# Mutating a minibinder against D,D-heptose 1,7-bisphosphate phosphatase

The target, D,D-heptose 1,7-bisphosphate phosphatase from Boudabousia (possibly one domain of it): MTTSEPAQGAKPILFVDRDGTLITEPADYVVDSFEKLHFLPHVITSLWQLQNAGWELIIVTNQDGLGDRYSWENFNGPHELMLDIFASQGVTFREVLIDTTYAREGKATRKPGTALVDHLRRDPNIDWNRSAMVGDRMSDAEFGHNLGIGAFVLSSPDPQLNCGTWTWPAITQHLLAGNPIPQQ

The starting binder, 64 residues long: MKSLLEQFRRAISGIEEFTAKQLLSILRVFIKRISKYDKDGSGSISNKEFEKLKKKLLKEYNKQ

Co-folded model of the target and the binder:
Amino acid sequence: MTTSEPAQGAKPILFVDRDGTLITEPADYVVDSFEKLHFLPHVITSLWQLQNAGWELIIVTNQDGLGDRYSWENFNGPHELMLDIFASQGVTFREVLIDTTYAREGKATRKPGTALVDHLRRDPNIDWNRSAMVGDRMSDAEFGHNLGIGAFVLSSPDPQLNCGTWTWPAITQHLLAGNPIPQQ
Amino acid sequence: MKSLLEQFRRAISGIEEFTAKQLLSILRVFIKRISKYDKDGSGSISNKEFEKLKKKLLKEYNKQ
Repeated sequence: MTTSEPAQGAKPILFVDRDGTLITEPADYVVDSFEKLHFLPHVITSLWQLQNAGWELIIVTNQDGLGDRYSWENFNGPHELMLDIFASQGVTFREVLIDTTYAREGKATRKPGTALVDHLRRDPNIDWNRSAMVGDRMSDAEFGHNLGIGAFVLSSPDPQLNCGTWTWPAITQHLLAGNPIPQQ
Repeated sequence: MKSLLEQFRRAISGIEEFTAKQLLSILRVFIKRISKYDKDGSGSISNKEFEKLKKKLLKEYNKQ
């Protein structure tokens, strides 16, 4: 996204996935109980450092069938606790953007589609050249590509999903050093 | 009580990356939110019980 110059004082956005990126993804793919809530190593400290350095944080998450195959009540408990724990450490998210549709529905709001962030596309207060996506799946990297920004793909302990090599400390060090963001 | 601290440690991926002040702050939020969703509603942690959890957590922290 290089269509306009950012305003003076514009801030980069770090778009982040949730499952497999901020918290681990359980074997059944839904964090619908408190026992399933498990932060990735170093993610809290890393996001604090990046936010303190001027990045704004936005969650963009695919939650297939939320409100259908698992309830909002069961989702909200662990989700709100995750946000409260981040907030207790000074980490706040500007927005939390959730797609609830199944992949078979083909909606543009589901990553790698970018419709959930359409309201941001012409915001002059966003520095798109320094903005990035962090996720654990290739659909996250493709989301970044479709949005015109670079992406980091985290390593995953699931060998069928493991398509990246980044860790939160490495991403943080890379970004704080002002290095070029990987392009997909 | 032991189960609750173990769940806490798993939730934050261990205690070693945090200061004691951070851990106590996170623990308070953790207990408050989980107590809100307790099915029987009477599982809320008293101030006395919370102080015991804090002491136990700090004891474990100081051992690492």

On the target, the site comprises a loop from Leu37 to His42, flanked by Phe34, Ile44 and Thr45, and a helical face from Gly77 to Gln89. That face mixes nonpolar Leu81 and Ile85 with acidic Glu80 and Asp84. The binder's first helix and the loop after it meet the target loop, while its second helix lies along the helical face.

All structures and outcomes here are computed predictions, and none comes from an experiment. Each mutant is made from and compared with the parent, the best design so far.

## The second helix and its neighbors

What does R10E+V29A, one mutation in each binder helix, do?

Result: Predicted affinity decreases sharply. Binder Glu10 keeps the arginine's contacts with target His38, but Ala29 is too short to reach target Ile85 as valine does. Binder Glu17 also loses hydrogen bonds to target Thr45 and the His42 backbone. New contacts from binder Ile15 and Ser25 apparently do not compensate.

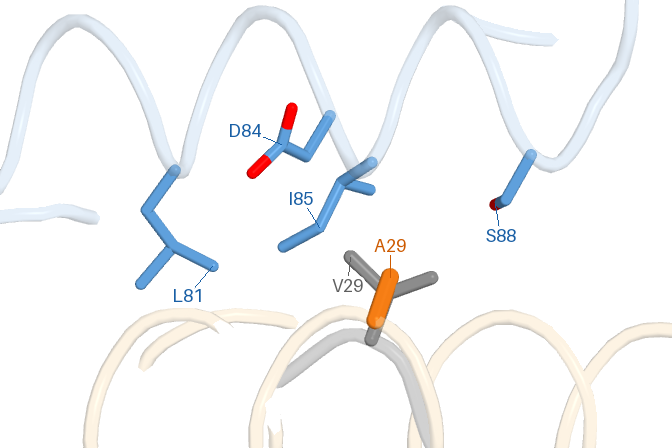
V29A near target Leu81, Asp84, Ile85 and Ser88, with the old side chain gray, the new one orange and target residues blue. Here and below, any dashes link polar atoms that lie close in one sampled model; the text follows the consensus of the predictions, so the two can differ.

How does Q22K+Y37V, in the second helix, fare?

Result: It scores far below the parent. In the parent, binder Gln22 hydrogen-bonds to target Gln89, while Tyr37 rests against target Phe34 and Gly77 and bonds to Glu80. The mutant cannot be placed reliably, perhaps because both ends of the helix's contact strip are disturbed.

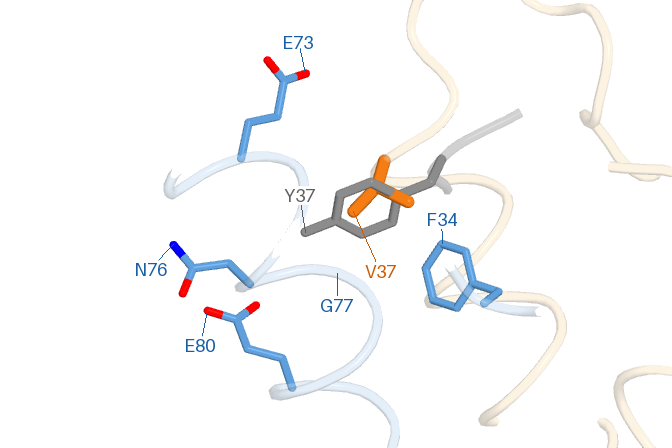
Y37V beside target Phe34, Gly77 and Glu80.

What about F30M+Y37M, which replaces two rings on that helix with methionine?

Result: Predicted binding is much weaker, with no dependable bound arrangement. The parent's Phe30 lies against target Leu81, and its Tyr37 against target Phe34. Flexible methionines may support this patch poorly, though neither mutation can be blamed alone.

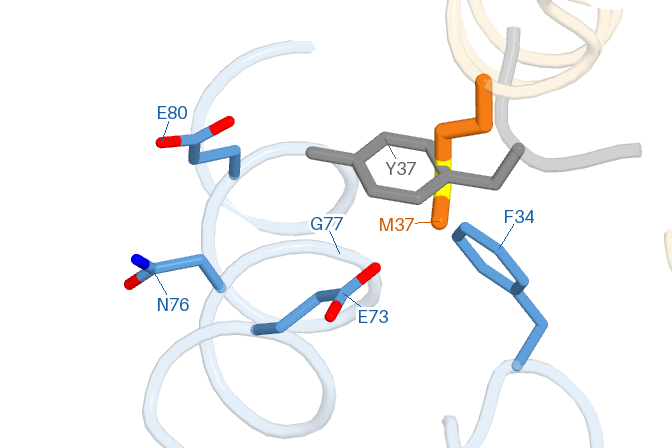
Y37M with target Phe34, Gly77 and Glu80.

Does A11G+S25K, spanning both helices, matter?

Result: Predicted affinity is essentially unchanged, and the parent stays. Binder position 11 bonds to target Phe39 backbone to backbone, which glycine can also do. Binder Lys25, like the serine, only grazes target Ser88 and Gln89.

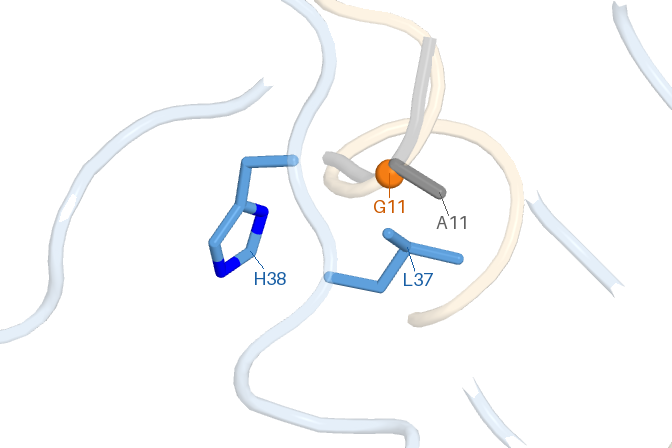
A11G next to target Leu37 and His38.

What follows from I26L+F30M, in the middle of the second helix?

Result: The pair is predicted to diminish binding greatly, and the binder's placement becomes uncertain. The parent's Ile26 sits against target Ile85 and Gln89, and its Phe30 against Leu81. Both replacements remain nonpolar, which suggests that shape matters as well as hydrophobicity.

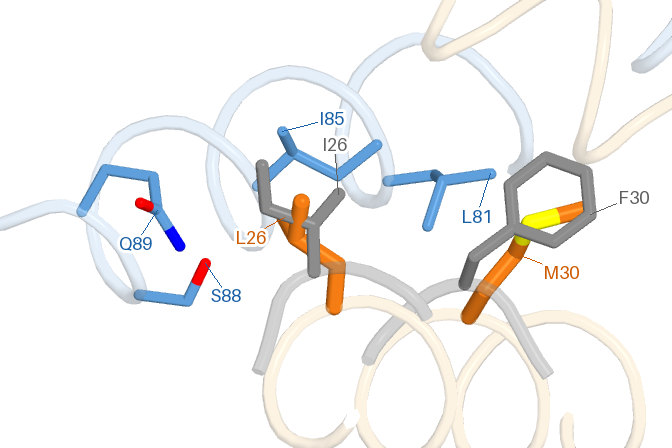
I26L+F30M facing target Leu81, Ile85, Ser88 and Gln89.

## The binder loop and the helices beside it

How does S13A+I34V, in the loop and second helix, compare?

Result: It scores about level with the parent, which is retained. Binder Ala13 gives up serine's hydrogen bond to the target Phe39 backbone but touches Pro41, possibly an even trade. Binder Val34, though smaller than isoleucine, still reaches target Phe34.

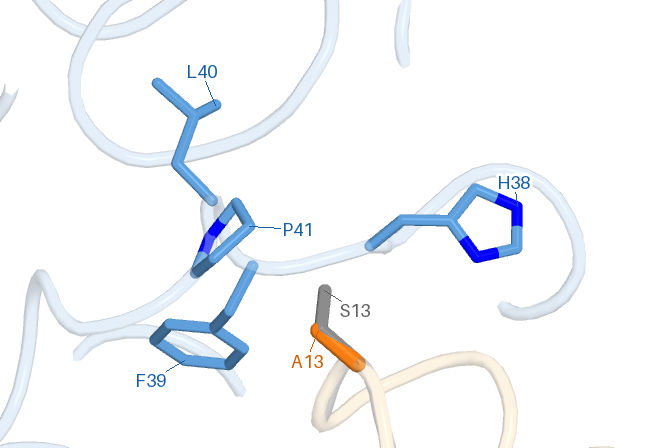
S13A alongside target His38, Phe39, Leu40 and Pro41.

What happens with I12R+I34Y, replacing an isoleucine in each helix?

Result: Predicted affinity decreases steeply, and no trustworthy complex emerges. In the parent, Ile12 only brushes target Phe39, while Ile34 meets target Phe34. Tyrosine may be too bulky there, or arginine may unsettle the binder's own fold.

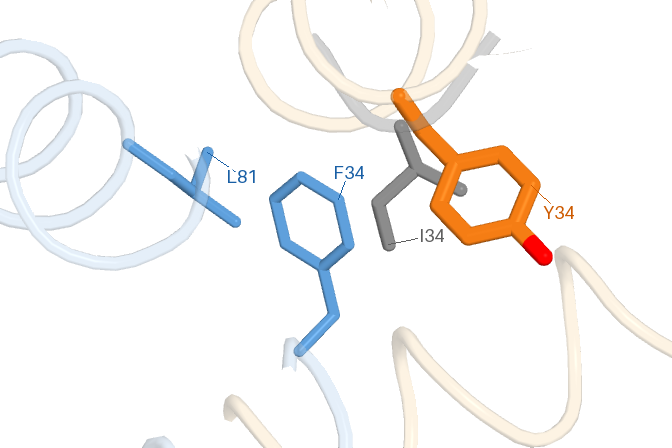
I34Y near target Phe34 and Leu81.

And E17T+I26L, in the loop and second helix?

Result: This mutant scores far below the parent, without a settled position on the target. Binder Glu17 hydrogen-bonds to target His42 and Thr45, a reach threonine probably lacks. Leucine also alters the branching against target Ile85, and both mutants carrying it so far fare badly.

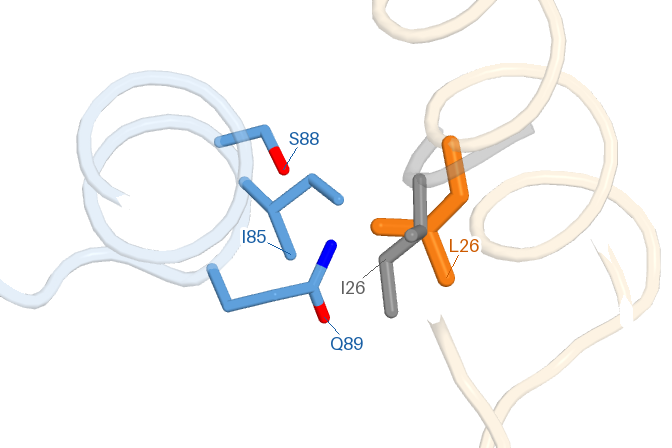
I26L opposite target Ile85, Ser88 and Gln89.

What does E17M+S25N do in the same two segments?

Result: Predicted binding is far weaker, and the docking is unreliable. Methionine has glutamate's length but no carboxylate to bond with target His42 and Thr45. Since binder position 25 is peripheral and tolerates lysine, E17M is the likelier cause.

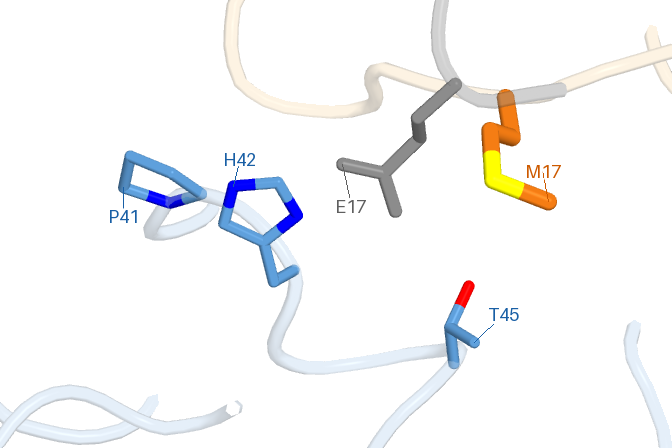
E17M by target Pro41, His42 and Thr45.

## Around the target's acidic helix

How does I26F+R33K, along the second helix, turn out?

Result: Predicted affinity decreases. Binder Phe26 still meets target Ile85 and Gln89, and Lys33 keeps the salt bridges to target Glu80 and Asp84. Farther off, despite some new contacts, binder Glu17 loses its bonds to target Thr45 and the His42 backbone, and binder Phe18 leaves target Ile44. The cost may lie in this loop rearrangement.

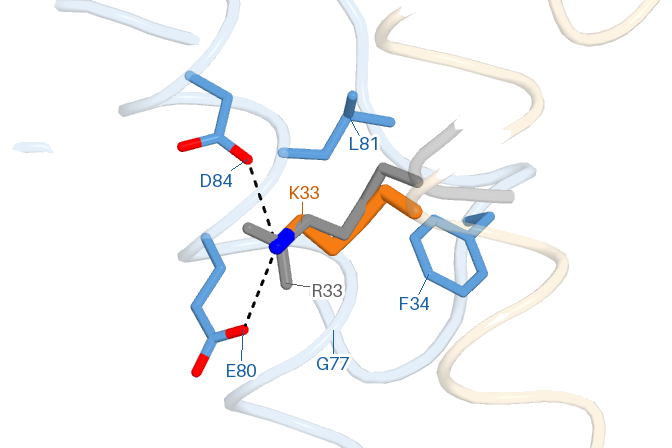
R33K among target Phe34, Glu80, Leu81 and Asp84.

What is the effect of Q22S+R33M on the same helix?

Result: It is predicted to diminish binding severely. Binder Ser22 still bonds to target Gln89. Uncharged Met33 stays against target Glu80 and Leu81 but forfeits the salt bridges to Glu80 and Asp84, a plausible cause. Binder Ala11 also loses its backbone bond to target Phe39, and binder Glu17 loses part of its hydrogen bonding.

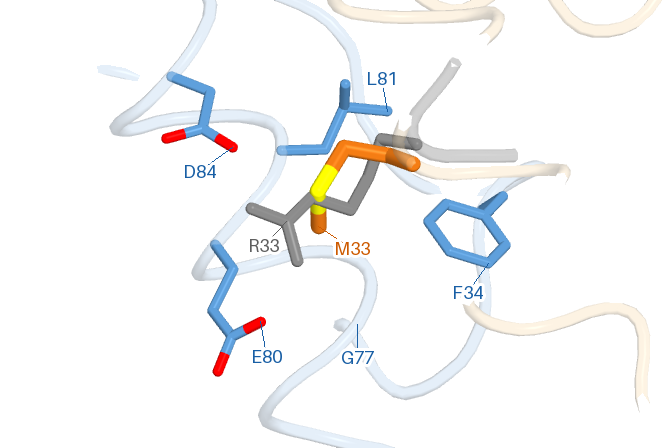
R33M amid target Glu80, Leu81 and Asp84.

Where does A11I+V29H, enlarging a side chain on each helix, land?

Result: It scores below the parent. Binder Ile11 reaches target Leu37 but loses the backbone bond to Phe39, while binder His29 bonds to target Asp84 and gives up Ile85. The binder shifts, loosening the hold of its Glu17 and Phe18. A polar ring may suit position 29 less well than valine.

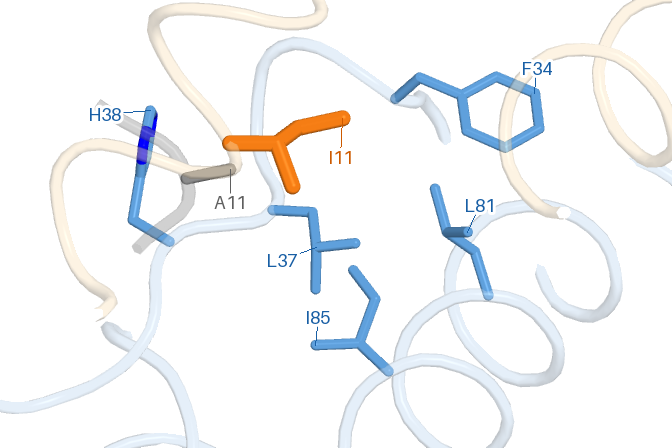
A11I with target Phe34, Leu37, His38, Leu81 and Ile85.

## The target loop and the Phe34 edge

What comes of R10S+S13E, in the first helix and loop?

Result: Predicted affinity decreases greatly. Binder Ser10 keeps the backbone bond to target His38 and swaps arginine's packing for another hydrogen bond. Binder Glu13 loses serine's bond to target Phe39 and finds no lasting partner, and binder Glu17 lets go of the target His42 backbone.

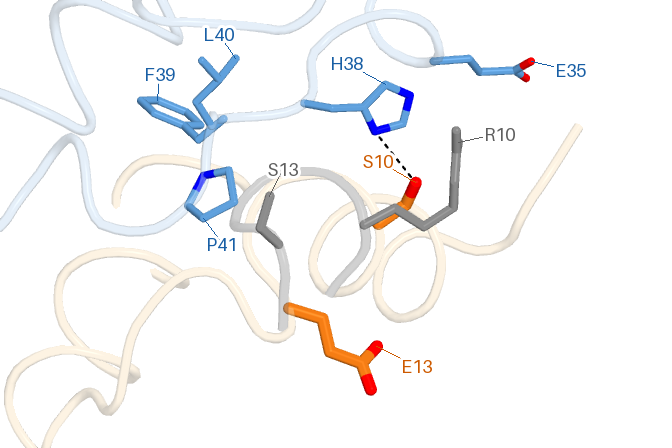
R10S+S13E along target Glu35, His38, Phe39 and Pro41.

How about R10Q+E17M, also in the first helix and loop?

Result: Predicted binding is much weaker, with no reliable placement. The mutant lacks both the arginine lying against target His38 and the carboxylate that bonds to target His42 and Thr45. Another large drop with E17M points toward Glu17, though it does not isolate it.

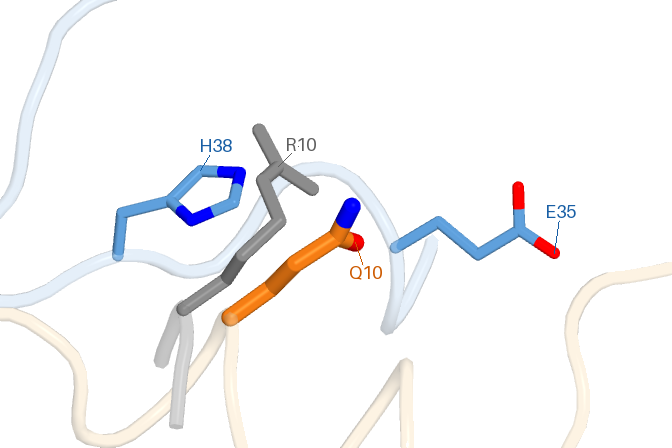
R10Q beside target Glu35 and His38.

What does S35N+Y37E, late in the second helix, do?

Result: Predicted affinity increases, and this mutant becomes the parent. Binder position 35 has no lasting target contact before or after. Binder Glu37 still touches target Phe34 but drops tyrosine's contacts with Gly77 and Glu80, while binder Lys39 gains a salt bridge to target Glu73. That bridge may help, but the contacts do not clearly explain the gain.

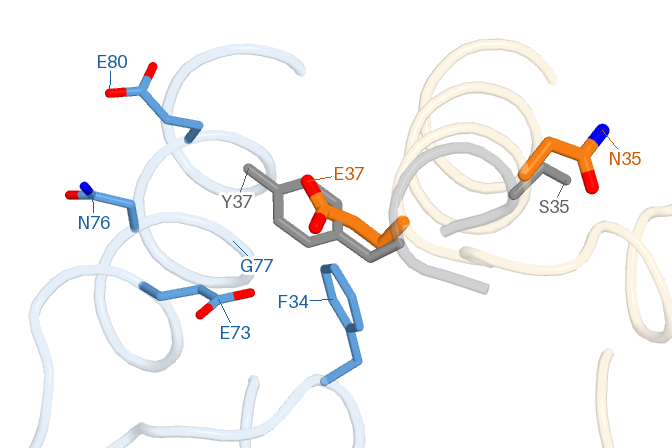
S35N+Y37E near target Phe34, Glu73, Gly77 and Glu80.

How does R10N+S13Y, in the first helix and loop, affect this parent?

Result: The pair is predicted to diminish binding. Binder Asn10 keeps the backbone bond to target His38, but Tyr13 loses serine's bond to target Phe39. Binder Ile15 gains contacts with target Phe39 and His42 as binder Glu17 loses its hydrogen bonds, suggesting that the loop rearranges, perhaps around the bulky ring.

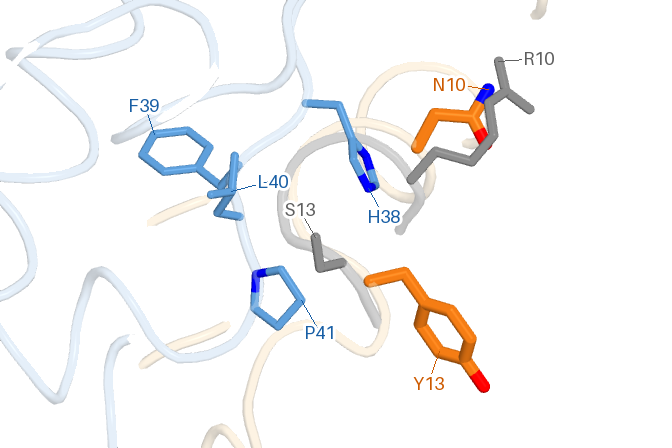
R10N+S13Y by target His38, Phe39, Leu40 and Pro41.

What happens with A11I+S46T, in the first helix and a later loop?

Result: Predicted binding is stronger, and both mutations are carried forward. Binder Ile11 nestles against target Leu37 and Phe39 and, unlike in A11I+V29H, keeps the backbone bond to Phe39. Binder position 46 has no stable target contact, so the added nonpolar packing is the likelier cause, though unproven. The gain comes even though binder Phe30 leaves target Leu81 and binder Lys39 loses its bridge to target Glu73.

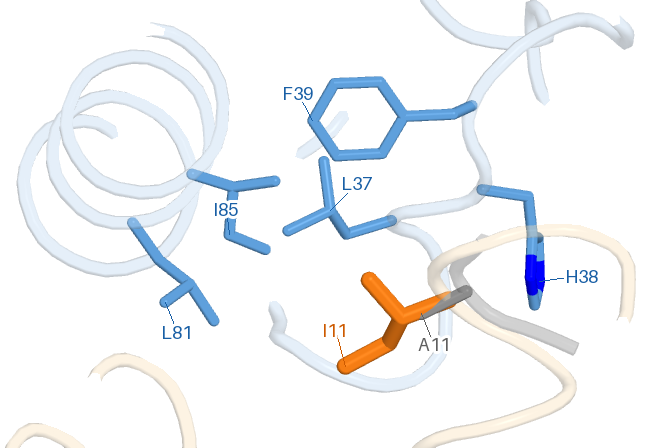
A11I among target Leu37, His38, Phe39, Leu81 and Ile85.

How does S13G+E37Y, in the loop and second helix, fare?

Result: It scores below the parent. Binder Gly13 has no hydroxyl to bond with target Phe39 and may make the loop more flexible. The restored binder Tyr37 touches target Phe34 and Gly77 without recovering its bond to Glu80. Either mutation could contribute.

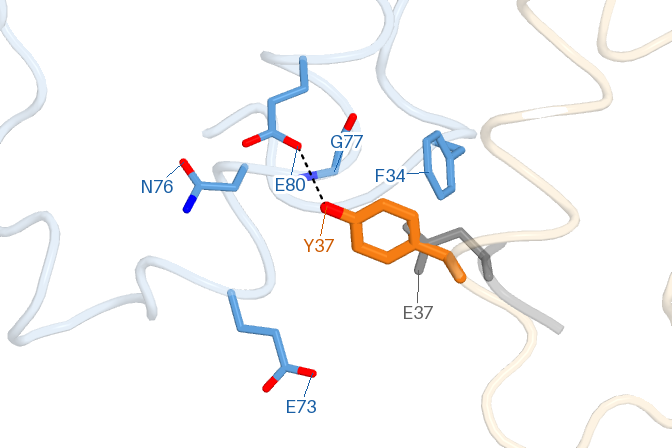
E37Y next to target Phe34, Gly77 and Glu80.

## The whole interface

The best design carries A11I+S35N+Y37E+S46T and scores above the start, with a confidently predicted interface: MKSLLEQFRRIISGIEEFTAKQLLSILRVFIKRINKEDKDGSGSITNKEFEKLKKKLLKEYNKQ

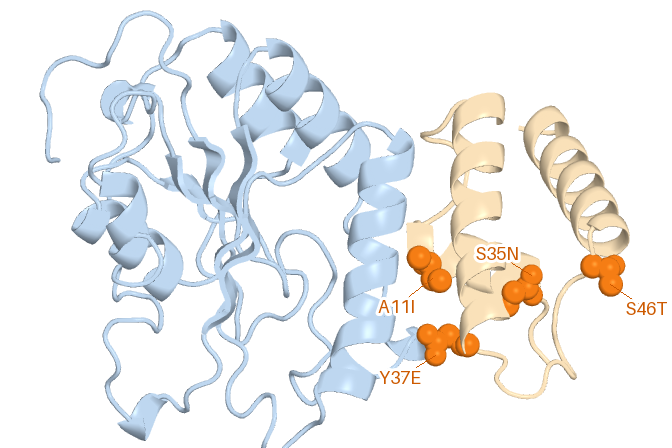
The final complex, with the target pale blue, the binder pale orange and side chains that differ from the start as orange spheres.

What does this target want from a binder? Because the mutations come in pairs, preferences at single positions are inferences. Along the target loop, the predictions favor backbone hydrogen bonds from binder positions 10 and 11 to target His38 and Phe39, with arginine at 10 and a nonpolar isoleucine at 11 against target Leu37 and Phe39. Binder position 13 does best with a small side chain that keeps contact, serine or alanine. Binder Glu17 supplies a hydrogen bond to target His42, and binder Phe18 covers target Ile44.

Along the target helix, the predictions favor the binder's polar Gln22 at target Gln89, its branched Ile26 and Val29 over target Ile85, and its positive Arg33 between target Glu80 and Asp84. Beside target Phe34, they lean toward glutamate at binder position 37.

The predictions argue against removing the binder's charge at 17 or 33, placing glycine, glutamate or tyrosine at 13, and reshaping the nonpolar side chains at 26, 29 and 30.